# Mutating a nanobody against a prevent-host-death family protein

The starting design was a nanobody (VHH) that sat across helices and loops of a bacterial prevent-host-death family protein. All structures were computer models, and the effects on binding were predicted from them rather than measured.

Target sequence: MFEANCLEEQPADIVARVMEEQSPCFVTAREGVRGVLVPLDEVYTEVLETHPRVINALMKDLVRPGKDMAMYCVQVSMTDEQDAIRFTDEEGEPVLALVGAMRFLRWLEEENDEDSEEP

Starting nanobody, numbered sequentially along the chain: EVQLVESGGGLVQAGGSLRLFCAASGFPVGDHHMAWLRQAPGKRREWVALIKPSGKTIYAKSVKDRFTISRDNAKNTVSLQMNSLKPEDTAIYFCAKVTLLSLNNPESWGQGTQVTVSS

Predicted starting complex, target first:
């Protein structure tokens, strides 16, 4: 499980690491503000689909130097983490998502509990 | 002690089929997320098929509709049926006990079985 701080690391480097490792990364923007970058594949698309609202955004905006990644982390942390953000590449393909950390952890927990208790 | 032993690999012509088998011991396969991963020369190991404790299956886009993962909880085995094989499917295939955080870097996997698809 990877962790990163988007005030201390360049967004492009964080994203490159997620895409190389193909594993979720917890990103801290500031105290109490965390998102999870997930590589979009057929497994992690399931967590994205648990969100009431999915906002579309561009990978080029996520990796841009500055505070955009931190602002996205704020976005997904608000309003009971109802928002997720889906990022597309220059060809329009969805490749990455950002979700709220508490919803992601609940999704992980529910995947373990629901399956074992199903009649 | 957790053990996973893969078998069924070999050389096959493009367009052909092959069935891989995984014998597991030390844990019940039906209580865990089980996956097949593959590693081609010079590439990272990647998941290709997943079966959840519930029996629900998920496939990587590159193999969807060509590969089928299944399991037999009574025999504690997992299988991968591979149809319409392509040279790009050439890799060492691993059976693994995974979590949704460790899908591409599992704690437990077998020795692997080589699949070679000739054109």
């Amino acid at each position: 499980m990877f962790e990163a701080n988007c005030l201390e690391e360049q967004p492009a480097d964080i994203v490159a690491r997620v895409m190389e490792e193909q594993s979720p990364c917890f990103v801290t923007a500031r105290e109490g503000v965390r998102g999870v970058l997930v590589p979009l594949d057929e497994v992690y698309t399931e967590v994205l689909e648990t969100h009431p609202r999915v906002i579309n955004a561009l990978m080029k905006d996520l990796v841009r130097p500055g505070k955009d990644m931190a602002m996205y982390c704020v976005q997904v942390s608000m309003t009971d983490e109802q928002d997720a953000i889906r990022f597309t590449d220059e060809e329009g393909e969805p490749v990455l998502a950002l979700v709220g950390a508490m919803r992601f952890l609940r999704w992980l927990e529910e995947e373990n509990d629901e399956d074992s208790e199903e009649p | 002690e957790v053990q996973l032993v893969e078998s069924g690999g070999g050389l096959v012509q493009a367009g052909g089929s092959l069935r891989l088998f995984c014998a597991a011991s030390g844990f019940p396969v039906g209580d865990h997320h089980m996956a097949w991963l593959r590693q081609a020369p010079g590439k990272r190991r990647e998941w290709v098929a997943l079966i959840k404790p519930s029996g629900k299956t998920i496939y990587a886009k590159s193999v969807k509709d060509r590969f089928t993962i299944s399991r037999d909880n009574a025999k504690n085995t997992v299988s991968l049926q591979m149809n319409s094989l392509k040279p790009e499917d050439t890799a060492i295939y691993f059976c693994a006990k995974v979590t949704l955080l460790s899908l591409n870097n599992p704690e437990s996997w077998g020795q692997g079985t080589q699949v070679t698809v000739s054109s």

In CDR3, L100, L101 and L103 lay against a largely hydrophobic target surface that included V43, F104, W107 and L108. In CDR2, K52 formed salt bridges with target E46 and E111. Framework residues W47 and K61 met the target's D41–V43 stretch. Each mutant was built on the best design so far and compared with it, and only improvements were carried forward.

## CDR3 at the hydrophobic surface

L101D replaced a leucine that rested on target P24, F104 and L108. By the model, this mutant was far less likely to bind. It could not be placed reliably on the target, probably because a short, negatively charged side chain is costly to bury among nonpolar groups.

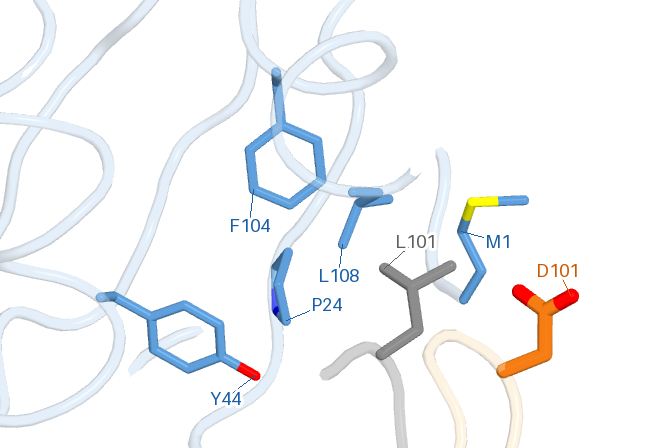
L101D is laid onto the earlier design's pose, with the old side chain gray, the new one orange and target residues, including P24, F104 and L108, blue. Each close-up shows one of several predicted models, with close polar atoms joined by dashes; some don't hold up in repeat predictions, and the text doesn't count them.

## CDR2 and its surroundings

S54H changed a CDR2 serine that touched D115 in the target's acidic tail. Predicted binding stayed about the same. The histidine leaned on target E114 instead, while binder P53 left target D115 and binder K56 gained a salt bridge to target E46, apparently an even trade.

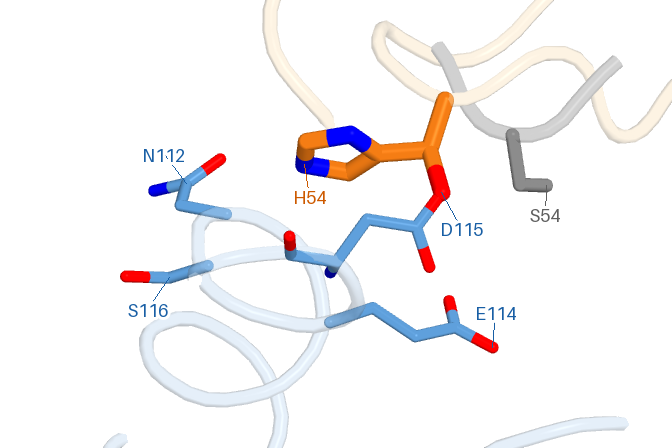
S54H is shown with target N112, E114, D115 and S116.

H32Y in CDR1 and T57L in CDR2 together replaced residues with no steady target contact. The mutant was about as likely to bind, by the model. Neither new side chain engaged the target, which may explain why, although the same shifts at binder P53 and K56 appeared.

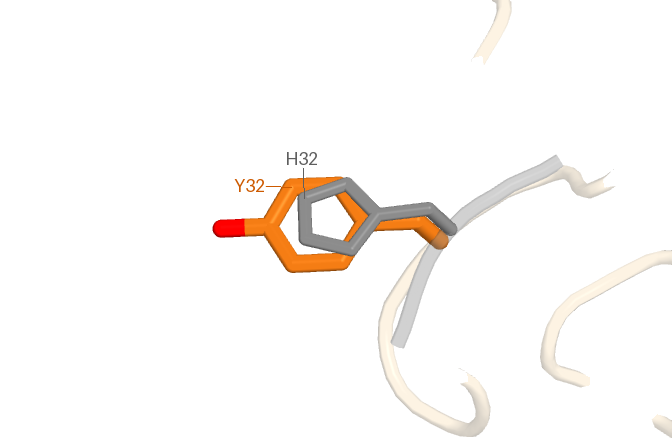
H32Y is shown, with no target residue near enough to draw.

P53H removed the proline lying against target D115. The expected result was neither a stronger nor a weaker binder. The histidine only grazed target D113, likely too little to matter.

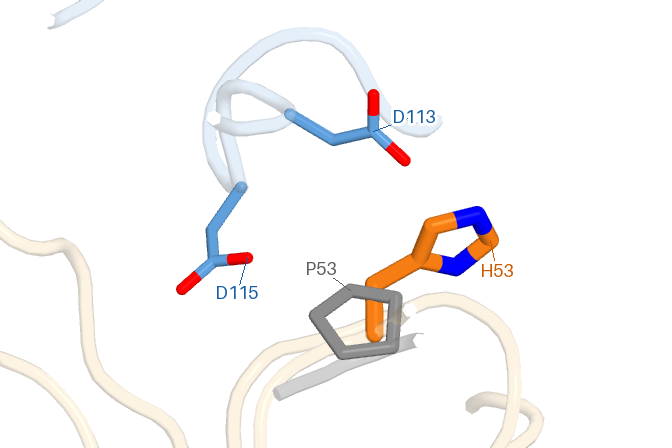
P53H appears beside target D113 and D115.

I58N and L100V came together. Binder I58 had rested on target E42 and V43, while L100 lay against target W107, L108 and E111 and made a backbone hydrogen bond to Y44. A far weaker binder was expected, and no dependable pose emerged. Both mutations plausibly eroded hydrophobic packing, one by adding polarity and the other by shortening the side chain, but their effects could not be separated.

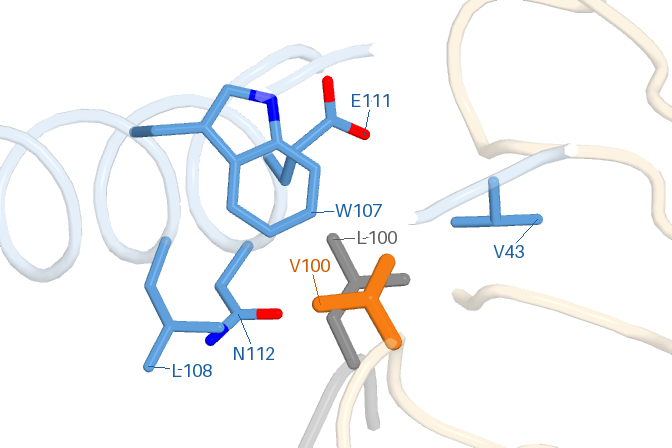
L100V is shown among target V43, W107, L108 and E111.

P53R was another replacement for the proline beside target D115. The model found binding about as likely as before. The arginine hydrogen-bonded to the backbone of target N112. As with P53H, binder K56 gained its salt bridge while L100 lost touch with target L108, so gains and losses may have cancelled.

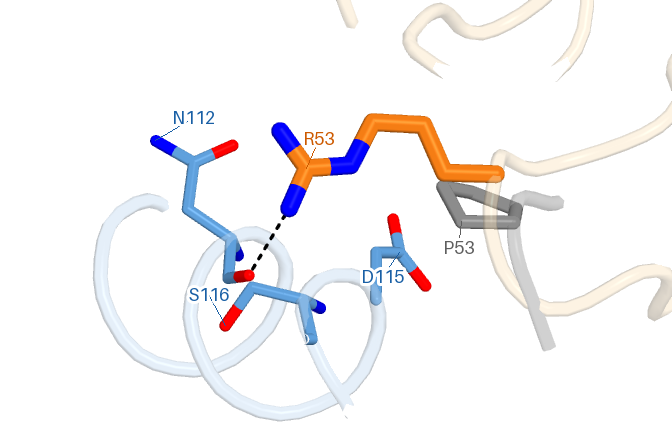
P53R is drawn with target N112, D115 and S116.

## Along CDR3 and out to the neighbouring loops

L101R and N105H changed both the leucine on target P24, F104 and L108 and an asparagine with no steady contact. This mutant was more likely to bind, by the model, and became the best design so far. R101 lay against target M1 and L108, and H105 hydrogen-bonded to the side chain and backbone of target E21. Binder H33, K56 and S102 also gained contacts. Unlike aspartate, arginine has a long nonpolar stem and a charge suited to an acidic target, though either mutation could have driven the gain.

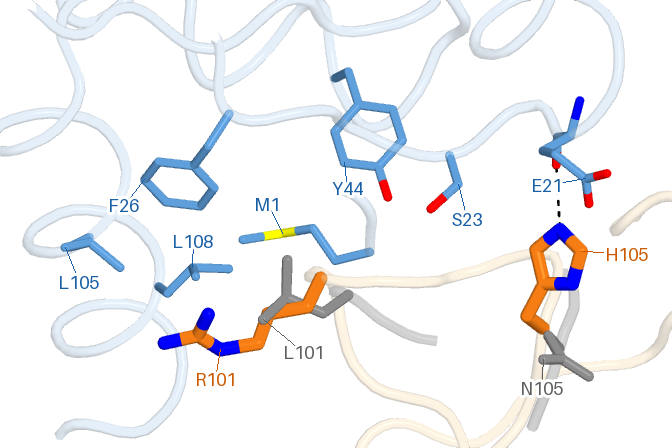
L101R and N105H are shown with target residues including M1, E21 and L108.

P28D altered a CDR1 proline that had no lasting contact with the target. Expected binding was essentially unchanged. The aspartate found no partner either, presumably being too distant for its charge to count.

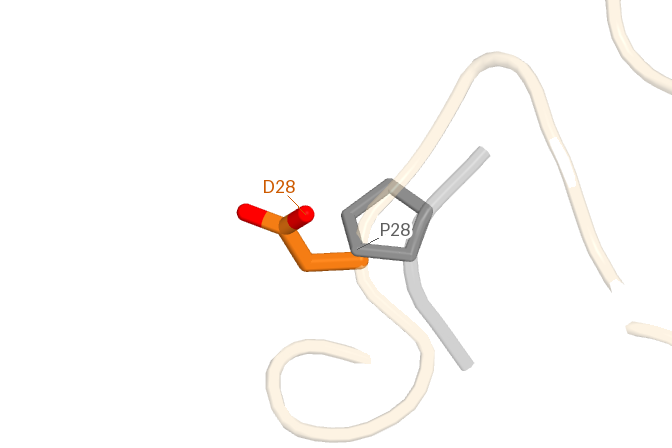
P28D is shown, with no target residue in drawing range.

N104S shortened a CDR3 asparagine that hydrogen-bonded to the backbone of target Q22. The mutant was expected to be a weaker binder. Serine only brushed target E21 and Q22, and binder W47 and K61 lost their hold on target E42. Asparagine's extra reach may have helped to seat the wider interface.

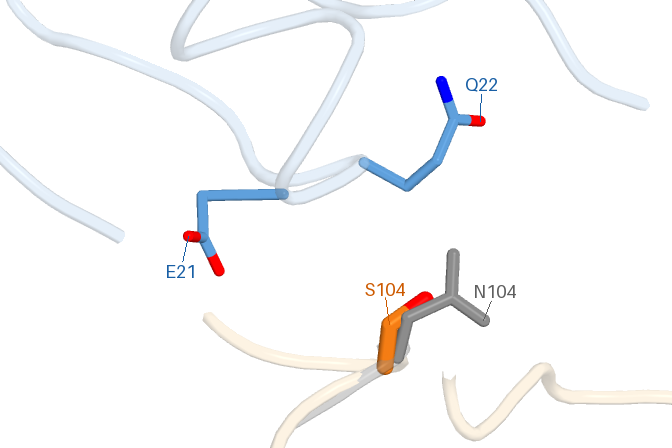
N104S appears next to target E21 and Q22.

S54G removed a CDR2 side chain that by now had no steady contact. It made little difference to the modelled likelihood of binding. Glycine also stayed clear of the target, suggesting that the serine was dispensable.

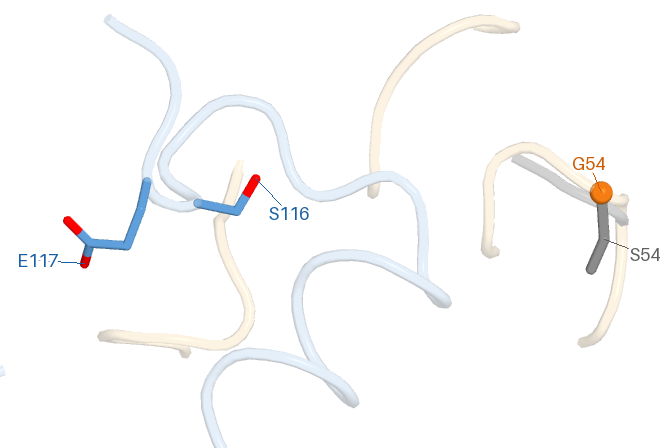
S54G is drawn with target S116 and E117.

L103D exchanged the leucine resting on target V43 for an aspartate. Binding became much less likely, by the model, which settled on no reliable arrangement. The likely cause was the loss of a hydrophobic contact, compounded by a negative charge near target D41.

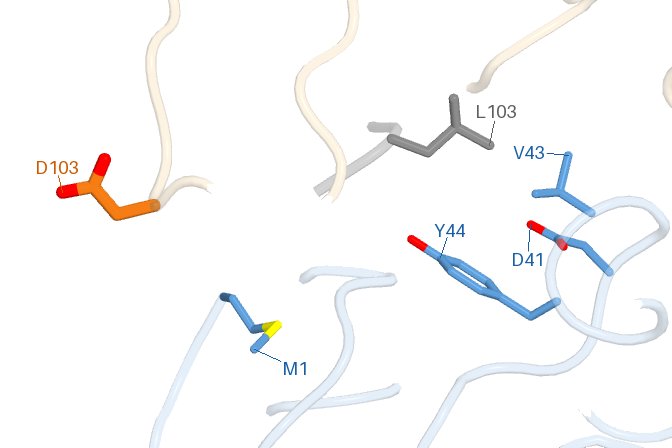
L103D is laid onto the earlier design's pose, near target M1, D41, V43 and Y44.

L100W enlarged the leucine that sat against target W107 and E111 and made a backbone hydrogen bond to Y44. The prediction was for a much weaker binder, with no trustworthy pose. The site probably had no room for tryptophan. Taken with the earlier mutant containing L100V, this suggested that shape mattered as well as hydrophobicity.

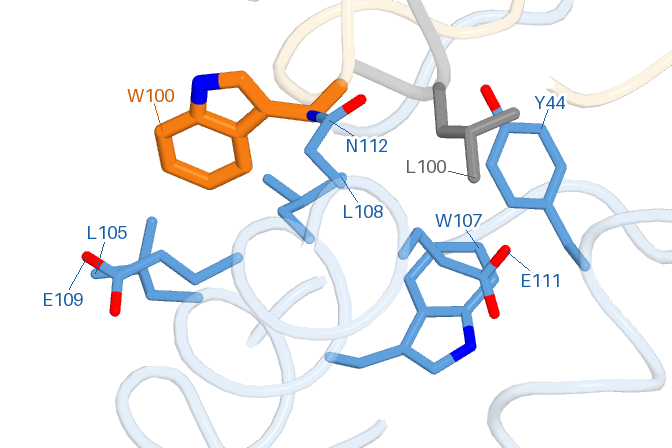
L100W is overlaid on the earlier design's pose, among target Y44, W107, L108 and E111.

S102K replaced a serine that hydrogen-bonded to the backbone of target M1. A stronger binder was expected, and the mutation was carried forward. The lysine only skimmed target S23 and Y44, but binder R101 now reached target F26, and H105 reached target F2. The lysine's own contacts did not explain the gain, which may have come from loop repositioning or attraction to the acidic target.

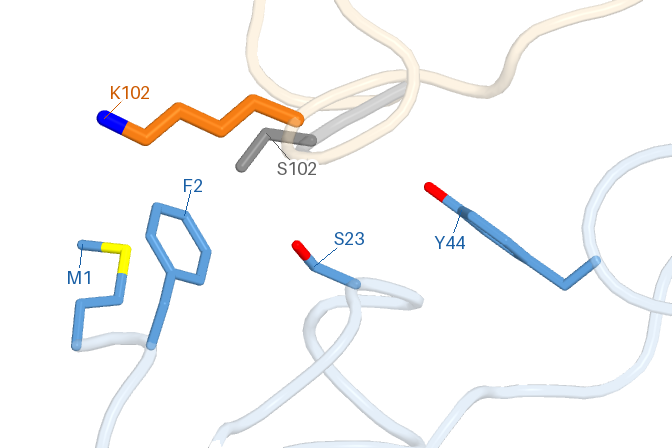
S102K is shown with target M1, F2, S23 and Y44.

N104H put a ring in place of the asparagine bonded to the backbone of target Q22. By the model, the mutant was far less likely to bind. Histidine touched Q22 and hydrogen-bonded to target D41, but the backbone bond was gone. Binder W47 lost its packing against D41, and the recent contacts with target F26 and F2 vanished. The new hydrogen bond apparently could not repay that disturbance.

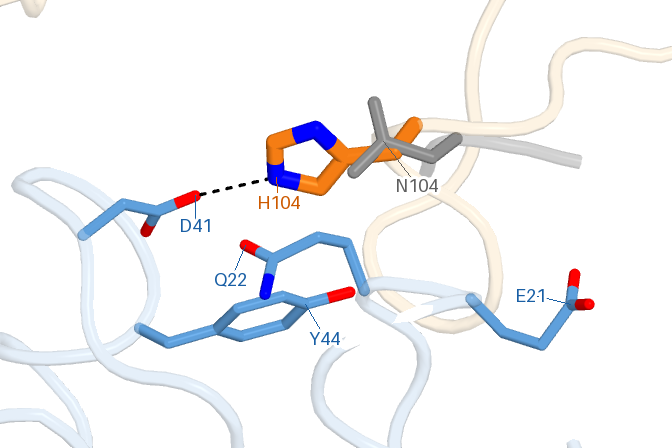
N104H is drawn with target E21, Q22, D41 and Y44.

## CDR2 and the target's acidic stretches

P53K changed the CDR2 proline, which had no steady contact in this design. The model judged the mutant more likely to bind, making it the best design so far. Lysine lay against target N112 and hydrogen-bonded to its backbone, while binder H33 and R101 gained hydrogen bonds to target D113. A better grip on the tail seemed the likely reason. P53R had reached N112 without benefit, but before CDR3 was altered, so the difference could reflect either the side chain or its context.

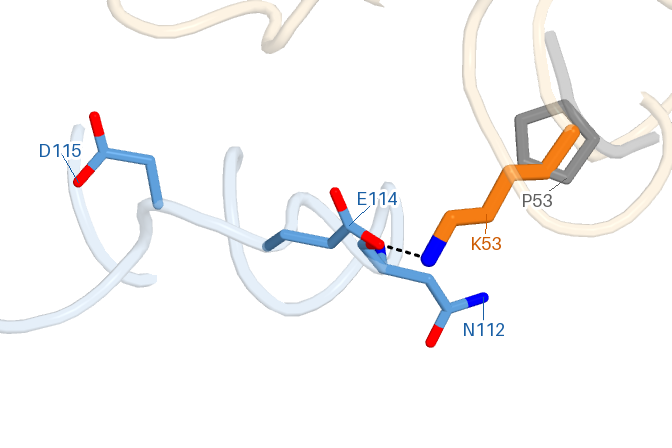
P53K appears with target N112, E114 and D115.

Y59D replaced a CDR2 tyrosine that only grazed target E42. Predicted binding held about level. Aspartate made the same glancing contact, so this position probably contributed little.

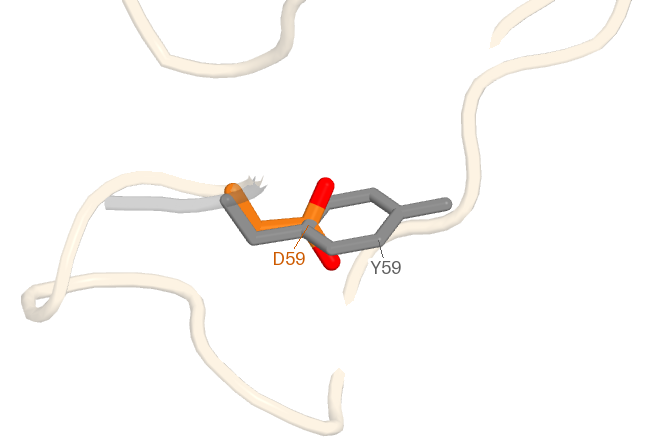
Y59D is shown, with no target residue close enough to include.

## CDR3 between the target's two ends

N104H was tried again, now alongside K53, replacing the same asparagine bonded to target Q22. A far weaker binder was again expected. Histidine hydrogen-bonded to target D41, while binder W47 lost both its hydrogen bond and its packing there, suggesting that the two competed for that aspartate.

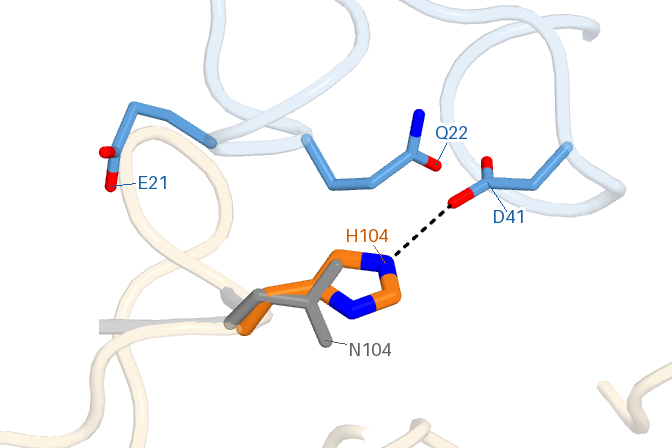
N104H is shown beside target E21, Q22 and D41.

R101F and K102F together made two charged CDR3 residues aromatic. In the best design so far, both formed salt bridges with target D115, and R101 also touched target F26 and L108 and hydrogen-bonded along the tail. This mutant was much less likely to bind, by the model. F101 nestled among target F2, P24, F26, F104 and L108, and F102 touched target F2. However, the salt bridges disappeared, as did the hydrogen bonds from binder H32 and H33 to the tail. Added hydrophobic packing seemingly could not replace that polar network, though neither mutation was tested alone.

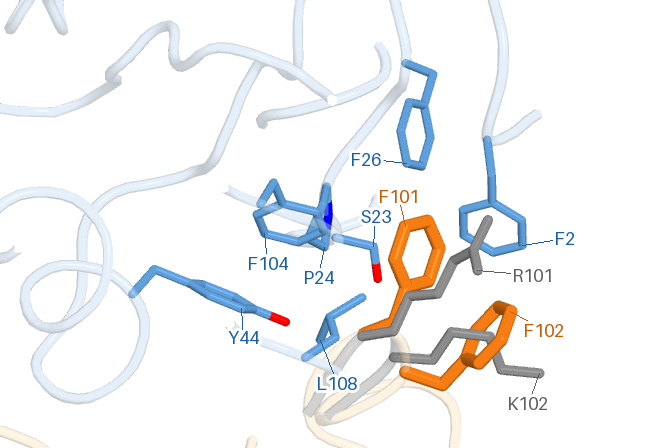
R101F and K102F are drawn with target residues including F2, P24, F26, F104 and L108.

## The whole interface

The best design overall carried P53K, L101R, S102K and N105H. It was expected to be a far stronger binder than the starting nanobody, and its interface was modelled with confidence.

Final sequence: EVQLVESGGGLVQAGGSLRLFCAASGFPVGDHHMAWLRQAPGKRREWVALIKKSGKTIYAKSVKDRFTISRDNAKNTVSLQMNSLKPEDTAIYFCAKVTLRKLNHPESWGQGTQVTVSS

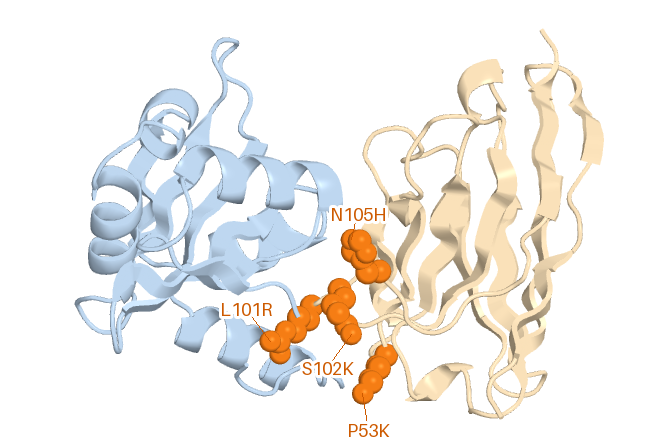
The final complex is shown with the target pale blue, the binder pale orange and the mutated side chains as orange spheres.

The predictions favored a closely fitted hydrophobic centre bordered by positive charge. At the centre, binder L100 sat on target W107, while binder W47, I58 and L103 gathered around target V43. At the border, binder K52 and K56 paired with target E46, and long, basic side chains at 53, 101 and 102 held the acidic tail with help from H32 and H33. Asparagine was the preferred residue tried at binder position 104, where it bonded to the backbone of target Q22, and histidine at 105 supplied hydrogen bonds to target E21.

The predictions argued against aspartate at binder positions 101 or 103, tryptophan at 100, and serine or histidine at 104. They also disfavored combining I58N with L100V, or trading both positive charges at 101 and 102 for aromatic rings. The mutations tried at 28, 32, 54, 57 and 59 did little to predicted binding either way.